# Fitting a minibinder to the helices of a rubrerythrin domain

The surface this binder covers is made almost entirely of helices. It includes a hydrophobic patch, rich in leucine, methionine and aromatic side chains, beside a more polar stretch of glutamates and histidines. It belongs to a rubrerythrin diiron-binding domain-containing protein from Magnetospirillum.

Target sequence: MTELAHFLAHALALENQASQRYGELARHLDLVGNHDTAALFGKMADFSRMHADEINTIAKPHAPLPVLQPWQYEWTTPEPPEVGDSSLVGTTTSVRQALGLAIANERRGWEYYNHIAVTATDGETRRLARTFATEEAEHVLTLERWLTALRPNIV

The binder has 63 residues and makes most of its contacts through its third helix.

Starting design: MTREEAMEIVNEVLESPEYQELLSKAKSITSDDPESVVKRIRMYDELFLMFMKAAAKAIALLN

Structure prediction before any mutation:
């Protein structure tokens, strides 16, 4: 298993997970009646899927890719099922929650890509990781601006 | 300001000549060699950033 093949498998898993999570966020926003914001998250899912498709194209000469276990690429945040205080129903609150999850997702991707960009010994792996890390950093910054636009009373 | 006006901010960017020309350039890269794929990825990322910047304005108005 080459360093590049392992990187591509991990990158593909991250992008597929991102697309799935954005789609889930869009569905939750639709369920609470915020259909226009849901459409924006649906578009984000589309962009993540396009990115995964391009990674698959790079990966074709290296197939079959290694099979990764979920803990090798998922950064699962435990969701405490809160007790007595599970009001997720406010429209503005739901958007803040969705953006917080999106930021966490994009930051996990950045952390992985930046780690590989620093530690990889294969030159192509390092170049791809740097490219993807730069893109993820811009995604984080942009999503943080979305969140700031919603936070008139954050202390 | 209405929800329709907020979403029009996004639609105007997606329909803009700048967005459409970059999208057309990305689609015109049909080779699948690694360098060509990376070029497409960068162009699609530029399109995504244009969308996200417009979406930030729309989200502030929608919420």
């Amino acid at each position: 298993m080459t360093e590049l093949a392992h990187f591509l498998a991990h990158a593909l898993a991250l992008e597929n997970q991102a697309s799935q999570r954005y789609g889930e966020l869009a569905r939750h926003l639709d369920l609470v009646g915020n259909h226009d914001t849901a459409a924006l998250f649906g578009k984000m899912a589309d962009f993540s899927r396009m990115h995964a498709d391009e990674i698959n194209t790079i990966a074709k000469p290296h197939a079959p890719l290694p099979v990764l276990q979920p803990w090798q690429y998922e950064w699962t945040t435990p969701e405490p099922p809160e007790v007595g205080d599970s009001s997720l129903v406010g429209t503005t609150t739901s958007v803040r929650q969705a953006l917080g999850l999106a930021i966490a997702n994009e930051r996990r991707g950045w952390e992985y890509y930046n780690h590989i960009a620093v530690t990889a010994t294969d030159g192509e792996t390092r170049r791809l990781a740097r490219t993807f890390a730069t893109e993820e950093a811009e995604h984080v910054l942009t999503l943080e601006r979305w969140l700031t636009a919603l936070r008139p009373n954050i202390v | 300001m209405t929800r329709e006006e907020a979403m029009e901010i996004v639609n105007e960017v997606l329909e803009s000549p700048e967005y459409q020309e970059l999208l057309s350039k990305a689609k015109s890269i049909t080779s699948d060699d690694p360098e060509s794929v990376v070029k497409r990825i960068r162009m699609y990322d530029e399109l995504f950033l244009m969308f996200m910047k417009a979406a930030a304005k729309a989200i502030a108005l929608l919420n």

Each round makes one mutation in the running best and compares the two. Every structure and outcome reflects how a prediction model sees the interface, and none is a lab measurement.

## Along the third helix

Round 1 tries R42->F, replacing an arginine that hydrogen-bonds to the target's T131. In silico, this should lower affinity sharply. The phenylalanine loses that bond and only grazes the target's E135, while contacts shift at the binder's far end. A bulky, oily ring may be a poor match for these polar surroundings.

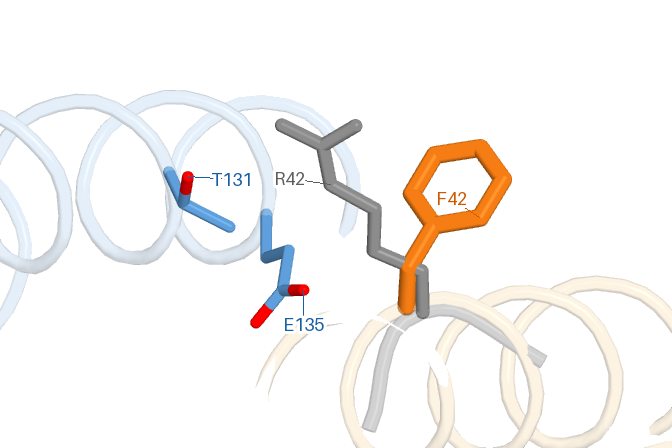
R42->F beside target T131 and E135, with the old side chain gray, the new one orange and target residues blue. Dashes in these pictures mark polar contacts in a single prediction; a bond that most other predictions lack is treated as absent in the text.

Round 2 returns to the starting design for F51->K, where the ring rests against the target's L40, K43 and F47. Predicted affinity turns out far lower. The variant cannot be placed reliably on the target, so its contacts are unknown. Lysine probably gives up hydrophobic packing while bringing a positive charge close to the target's K43.

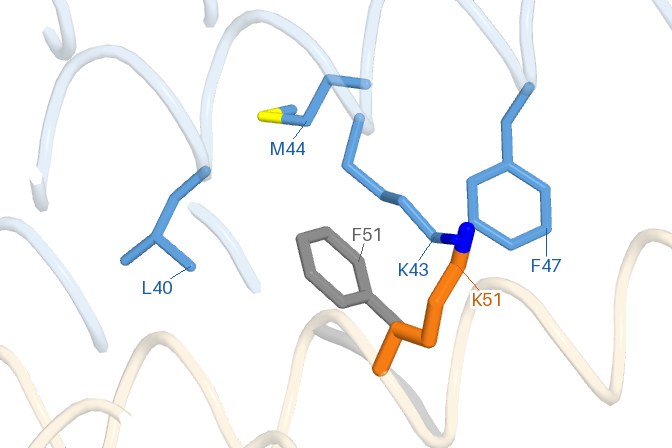
F51->K, laid onto the earlier design's pose, with target L40, K43, M44 and F47.

Round 3 makes P34->F at the start of the helix, where proline hardly reaches the target's E124. With this mutation, the binder is expected to bind better, and it becomes the running best. The ring lies against the target's E124, R127 and L128, and the binder's E35 gains a salt bridge to that arginine, although its R42 loses a hydrogen bond. The likely benefit is added packing against the leucine and the carbon stems of the charged side chains.

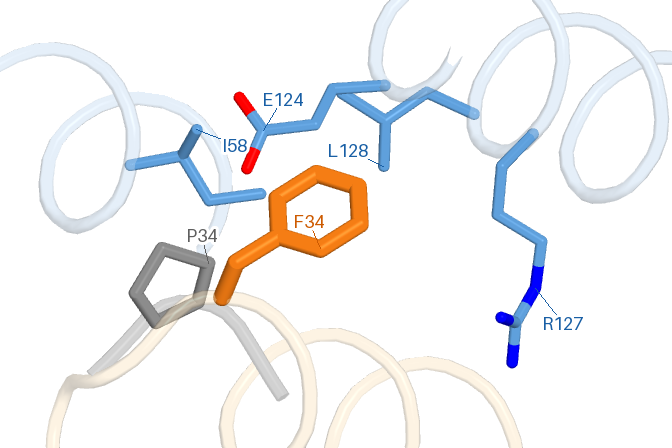
P34->F among target I58, E124, R127 and L128.

## The C-terminal end

Round 4 tests I59->V, shortening a side chain that touches the target's T37, V95 and W146. The computed verdict: little change in binding, so isoleucine stays. Of those three contacts, valine keeps only the tryptophan, which suggests the extra reach adds little.

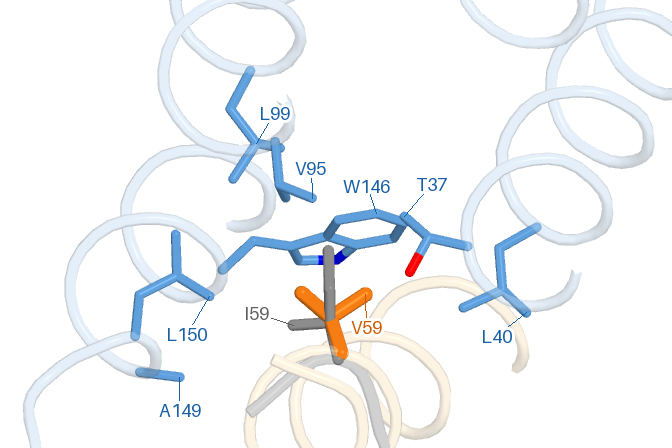
I59->V with target residues including T37, L40, V95 and W146.

Round 5 moves next door for A60->V, at an alanine resting on the target's A149. In silico, affinity should stay about level, and the mutation is set aside. Valine meets the same residue, apparently finding no new partner for its added bulk.

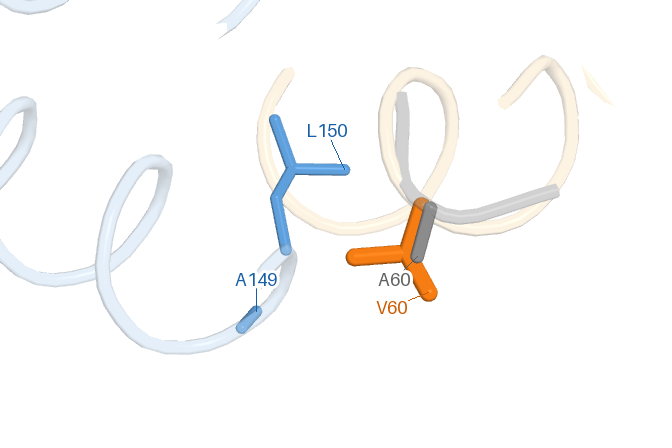
A60->V next to target A149 and L150.

## Across the polar stretch

Round 6 makes E35->Q, neutralizing the glutamate that pairs with the target's R127. Modelled affinity comes out essentially unchanged, and glutamate stays. Glutamine holds no steady contact, while the binder's F34 picks up the target's I58. The salt bridge may be worth little, as is common for charge pairs exposed to water.

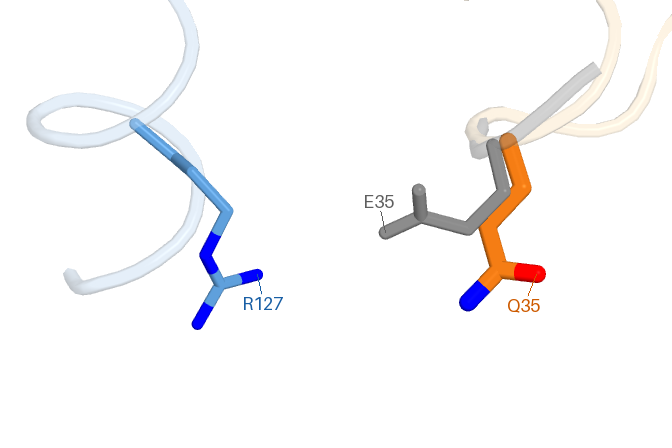
E35->Q near target R127.

Round 7 tries L49->F, where leucine leans on the target's E138. The binder is predicted to bind about equally well, so the running best stands. The ring only brushes the target's T142 and R145, and seems to find no pocket to fill.

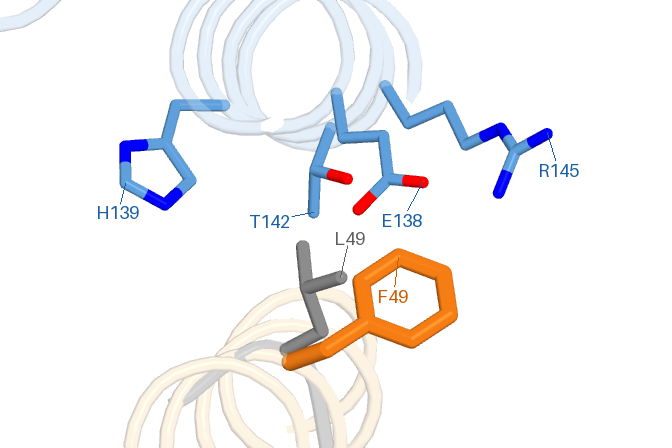
L49->F with target E138, H139, T142 and R145.

Round 8 tests V37->T, at a valine nestled against the target's E54, T57 and I58. The prediction: no real change, and valine remains. Threonine keeps all three contacts, and the binder's F34 again reaches the target's I58. The two side chains have similar shapes, which may matter more here than polarity.

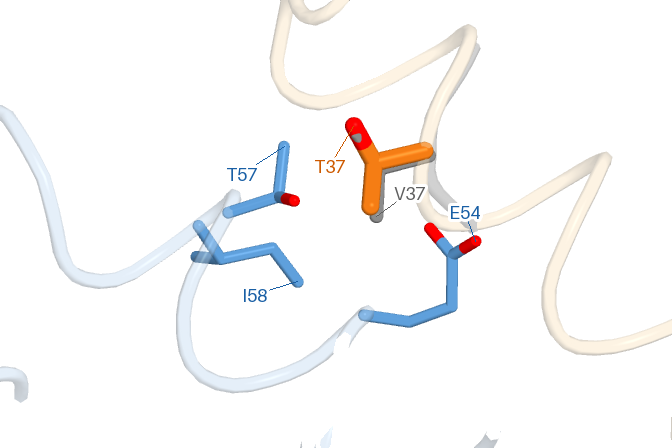
V37->T against target E54, T57 and I58.

Round 9 revisits the salt bridge to the target's R127 with E35->W. By computation, this should leave affinity much as it is, and it is not carried forward. Tryptophan lies against the arginine, and the binder's F34 adds the same contact with the target's I58. Packing may replace the charge pair, or the position may simply contribute little.

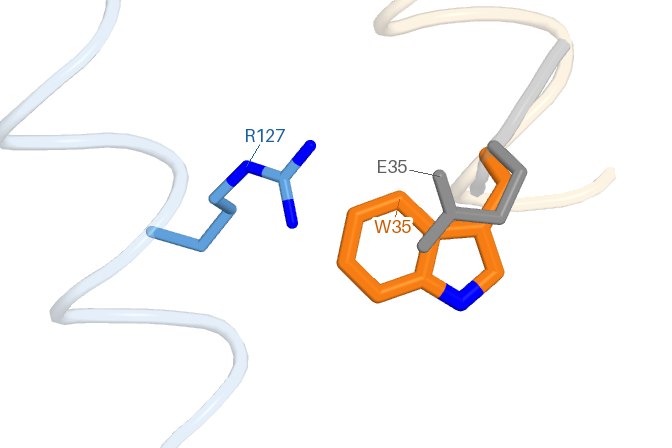
E35->W beside target R127.

Round 10 makes L49->I, again changing the leucine beside the target's E138. Predicted affinity ends up about the same, so leucine stays. Isoleucine preserves the contact, and taken with round 7, this suggests a position that is relaxed about hydrophobic shape.

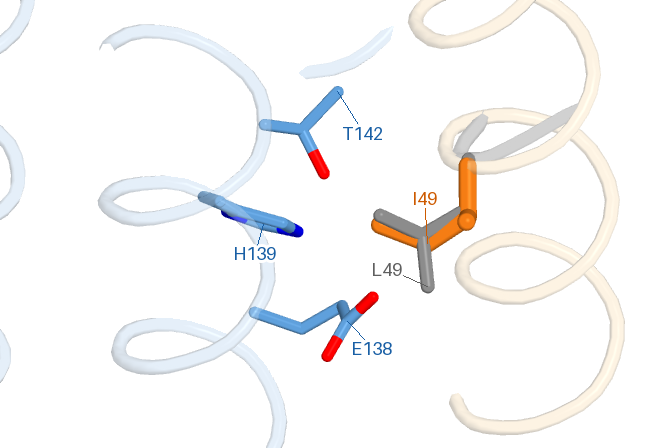
L49->I with target E138, H139 and T142.

## The center and its surroundings

Round 11 tries F48->R, replacing a ring that contacts the target's M44, F47 and H139. With arginine here, the binder is expected to bind better, and the mutation joins P34->F in the running best. Arginine still lies against the target's F47 and H139, while the binder's M52 and I59 gain packing on the target's W146 and L40, respectively. No new salt bridge or hydrogen bond explains the result. Perhaps the flexible side chain lets the helix settle more snugly.

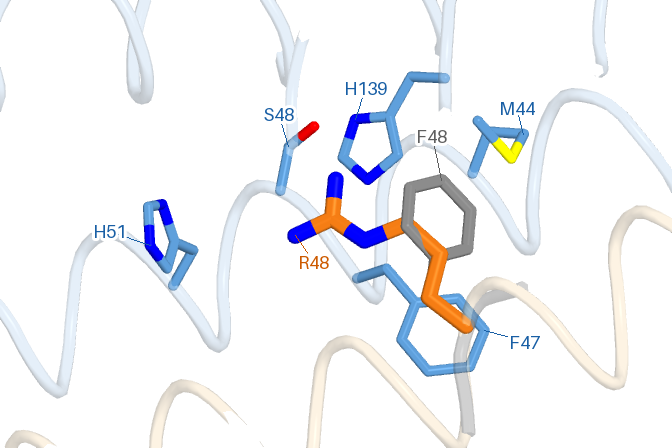
F48->R among target M44, F47, S48, H51 and H139.

Round 12 repeats E35->Q in this new background, where glutamate still pairs with the target's R127. The modelled result: binding much as before, and glutamate stays. This time glutamine hydrogen-bonds to the arginine, a further hint that the charge is optional.

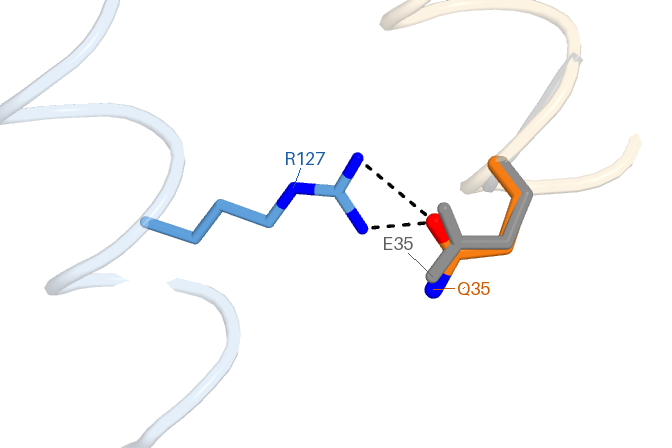
E35->Q alongside target R127.

Round 13 makes A56->G, removing a methyl group that sits on the target's W146. In silico, affinity should hardly move, and alanine is retained. Glycine only skims the tryptophan, and the binder's C-terminal end loses contact with the target's V95 and L150. The binder's V10 gains a contact with the target's L40, which may compensate.

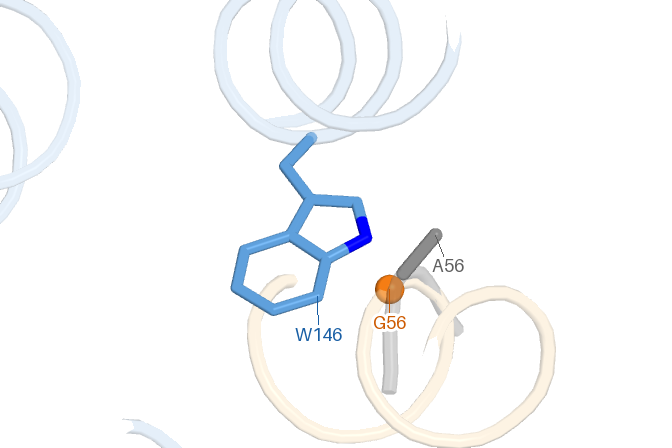
A56->G next to target W146.

Round 14 tests R42->A, at an arginine that now simply rests against the target's T131. Computed affinity proves about unchanged, so arginine stays. Alanine scarcely reaches the target's E135. Arginine thus looks dispensable, and the loss in round 1 may owe more to the added ring, though the two backgrounds differ.

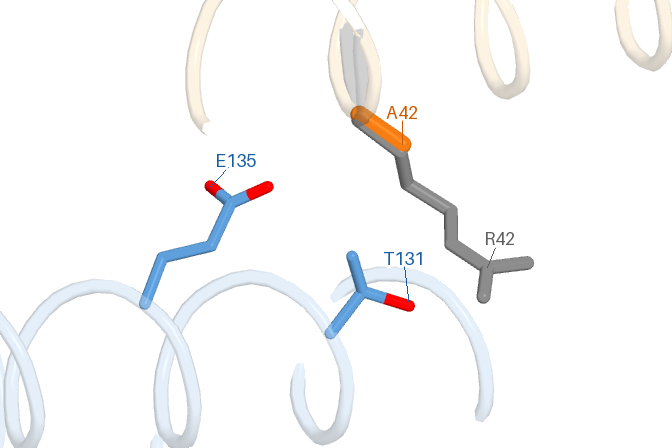
R42->A with target T131 and E135.

Round 15 tries Y44->F, taking the hydroxyl off a tyrosine that lies against the target's M50. The binder is predicted to hold on about as well, and tyrosine remains. Phenylalanine keeps the methionine contact, so the ring is probably enough for it.

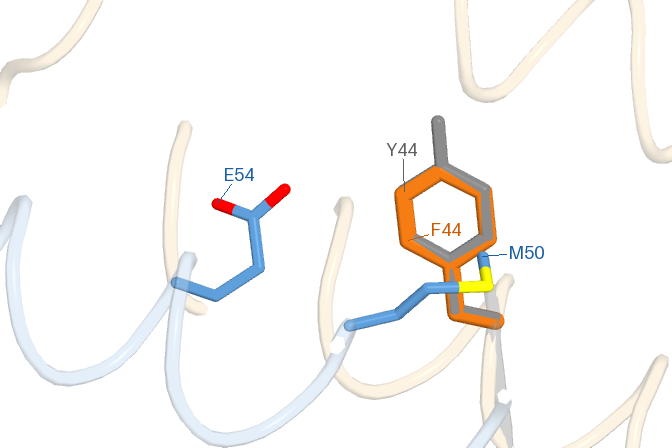
Y44->F beside target M50 and E54.

Round 16 turns to the binder's first helix with M7->N, where methionine touches the target's D36 and L40. The forecast: no appreciable change in binding, and methionine stays. The shorter asparagine only grazes the aspartate, and the binder's R42 ends up near the like charge of the target's R127. This supporting contact from the first helix seems to bear little load.

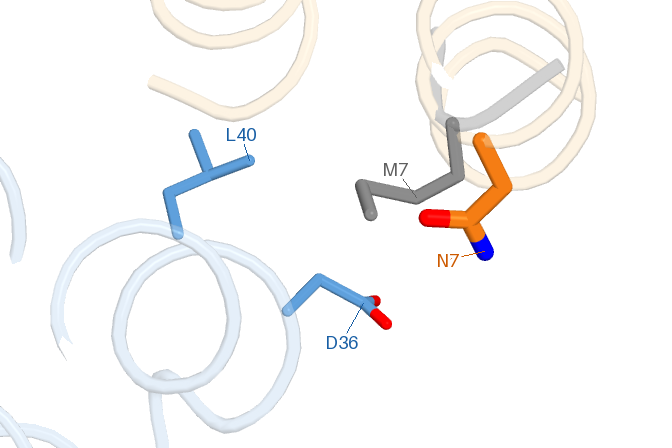
M7->N near target D36 and L40.

## The whole interface

The best design carries P34->F and F48->R, and is predicted to bind far better than the starting design, with a confidently modelled interface.

Final design: MTREEAMEIVNEVLESPEYQELLSKAKSITSDDFESVVKRIRMYDELRLMFMKAAAKAIALLN

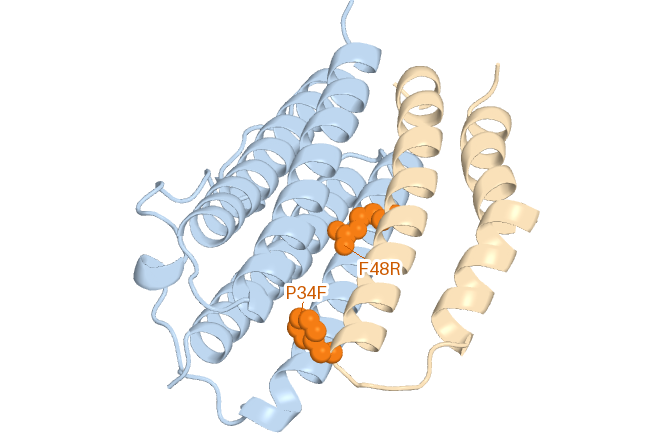
The final complex, with the target pale blue, the binder pale orange and the side chains from P34->F and F48->R as orange spheres.

The predictions favor a long helix that presents hydrophobic side chains to the target's L40, M44, F47 and W146. The binder's F51, M52, A55 and I59 supply that face, although M52 and A55 are untested. Also untested are its polar anchors: R3 and R40 form salt bridges with the target's D36 and E54, while the binder's D45 and N63 make hydrogen bonds.

At binder position 34, the predictions prefer phenylalanine to proline, extending the packing to the target's E124 and L128. At position 48 they prefer arginine to phenylalanine, even beside aromatic target residues. Binder positions 7, 35, 37, 44, 49, 56, 59 and 60 accept the substitutions tried without a clear gain. What the predictions argue against is lysine in place of the ring at binder position 51, and a bulky ring at position 42, where arginine or a small alanine is tolerated.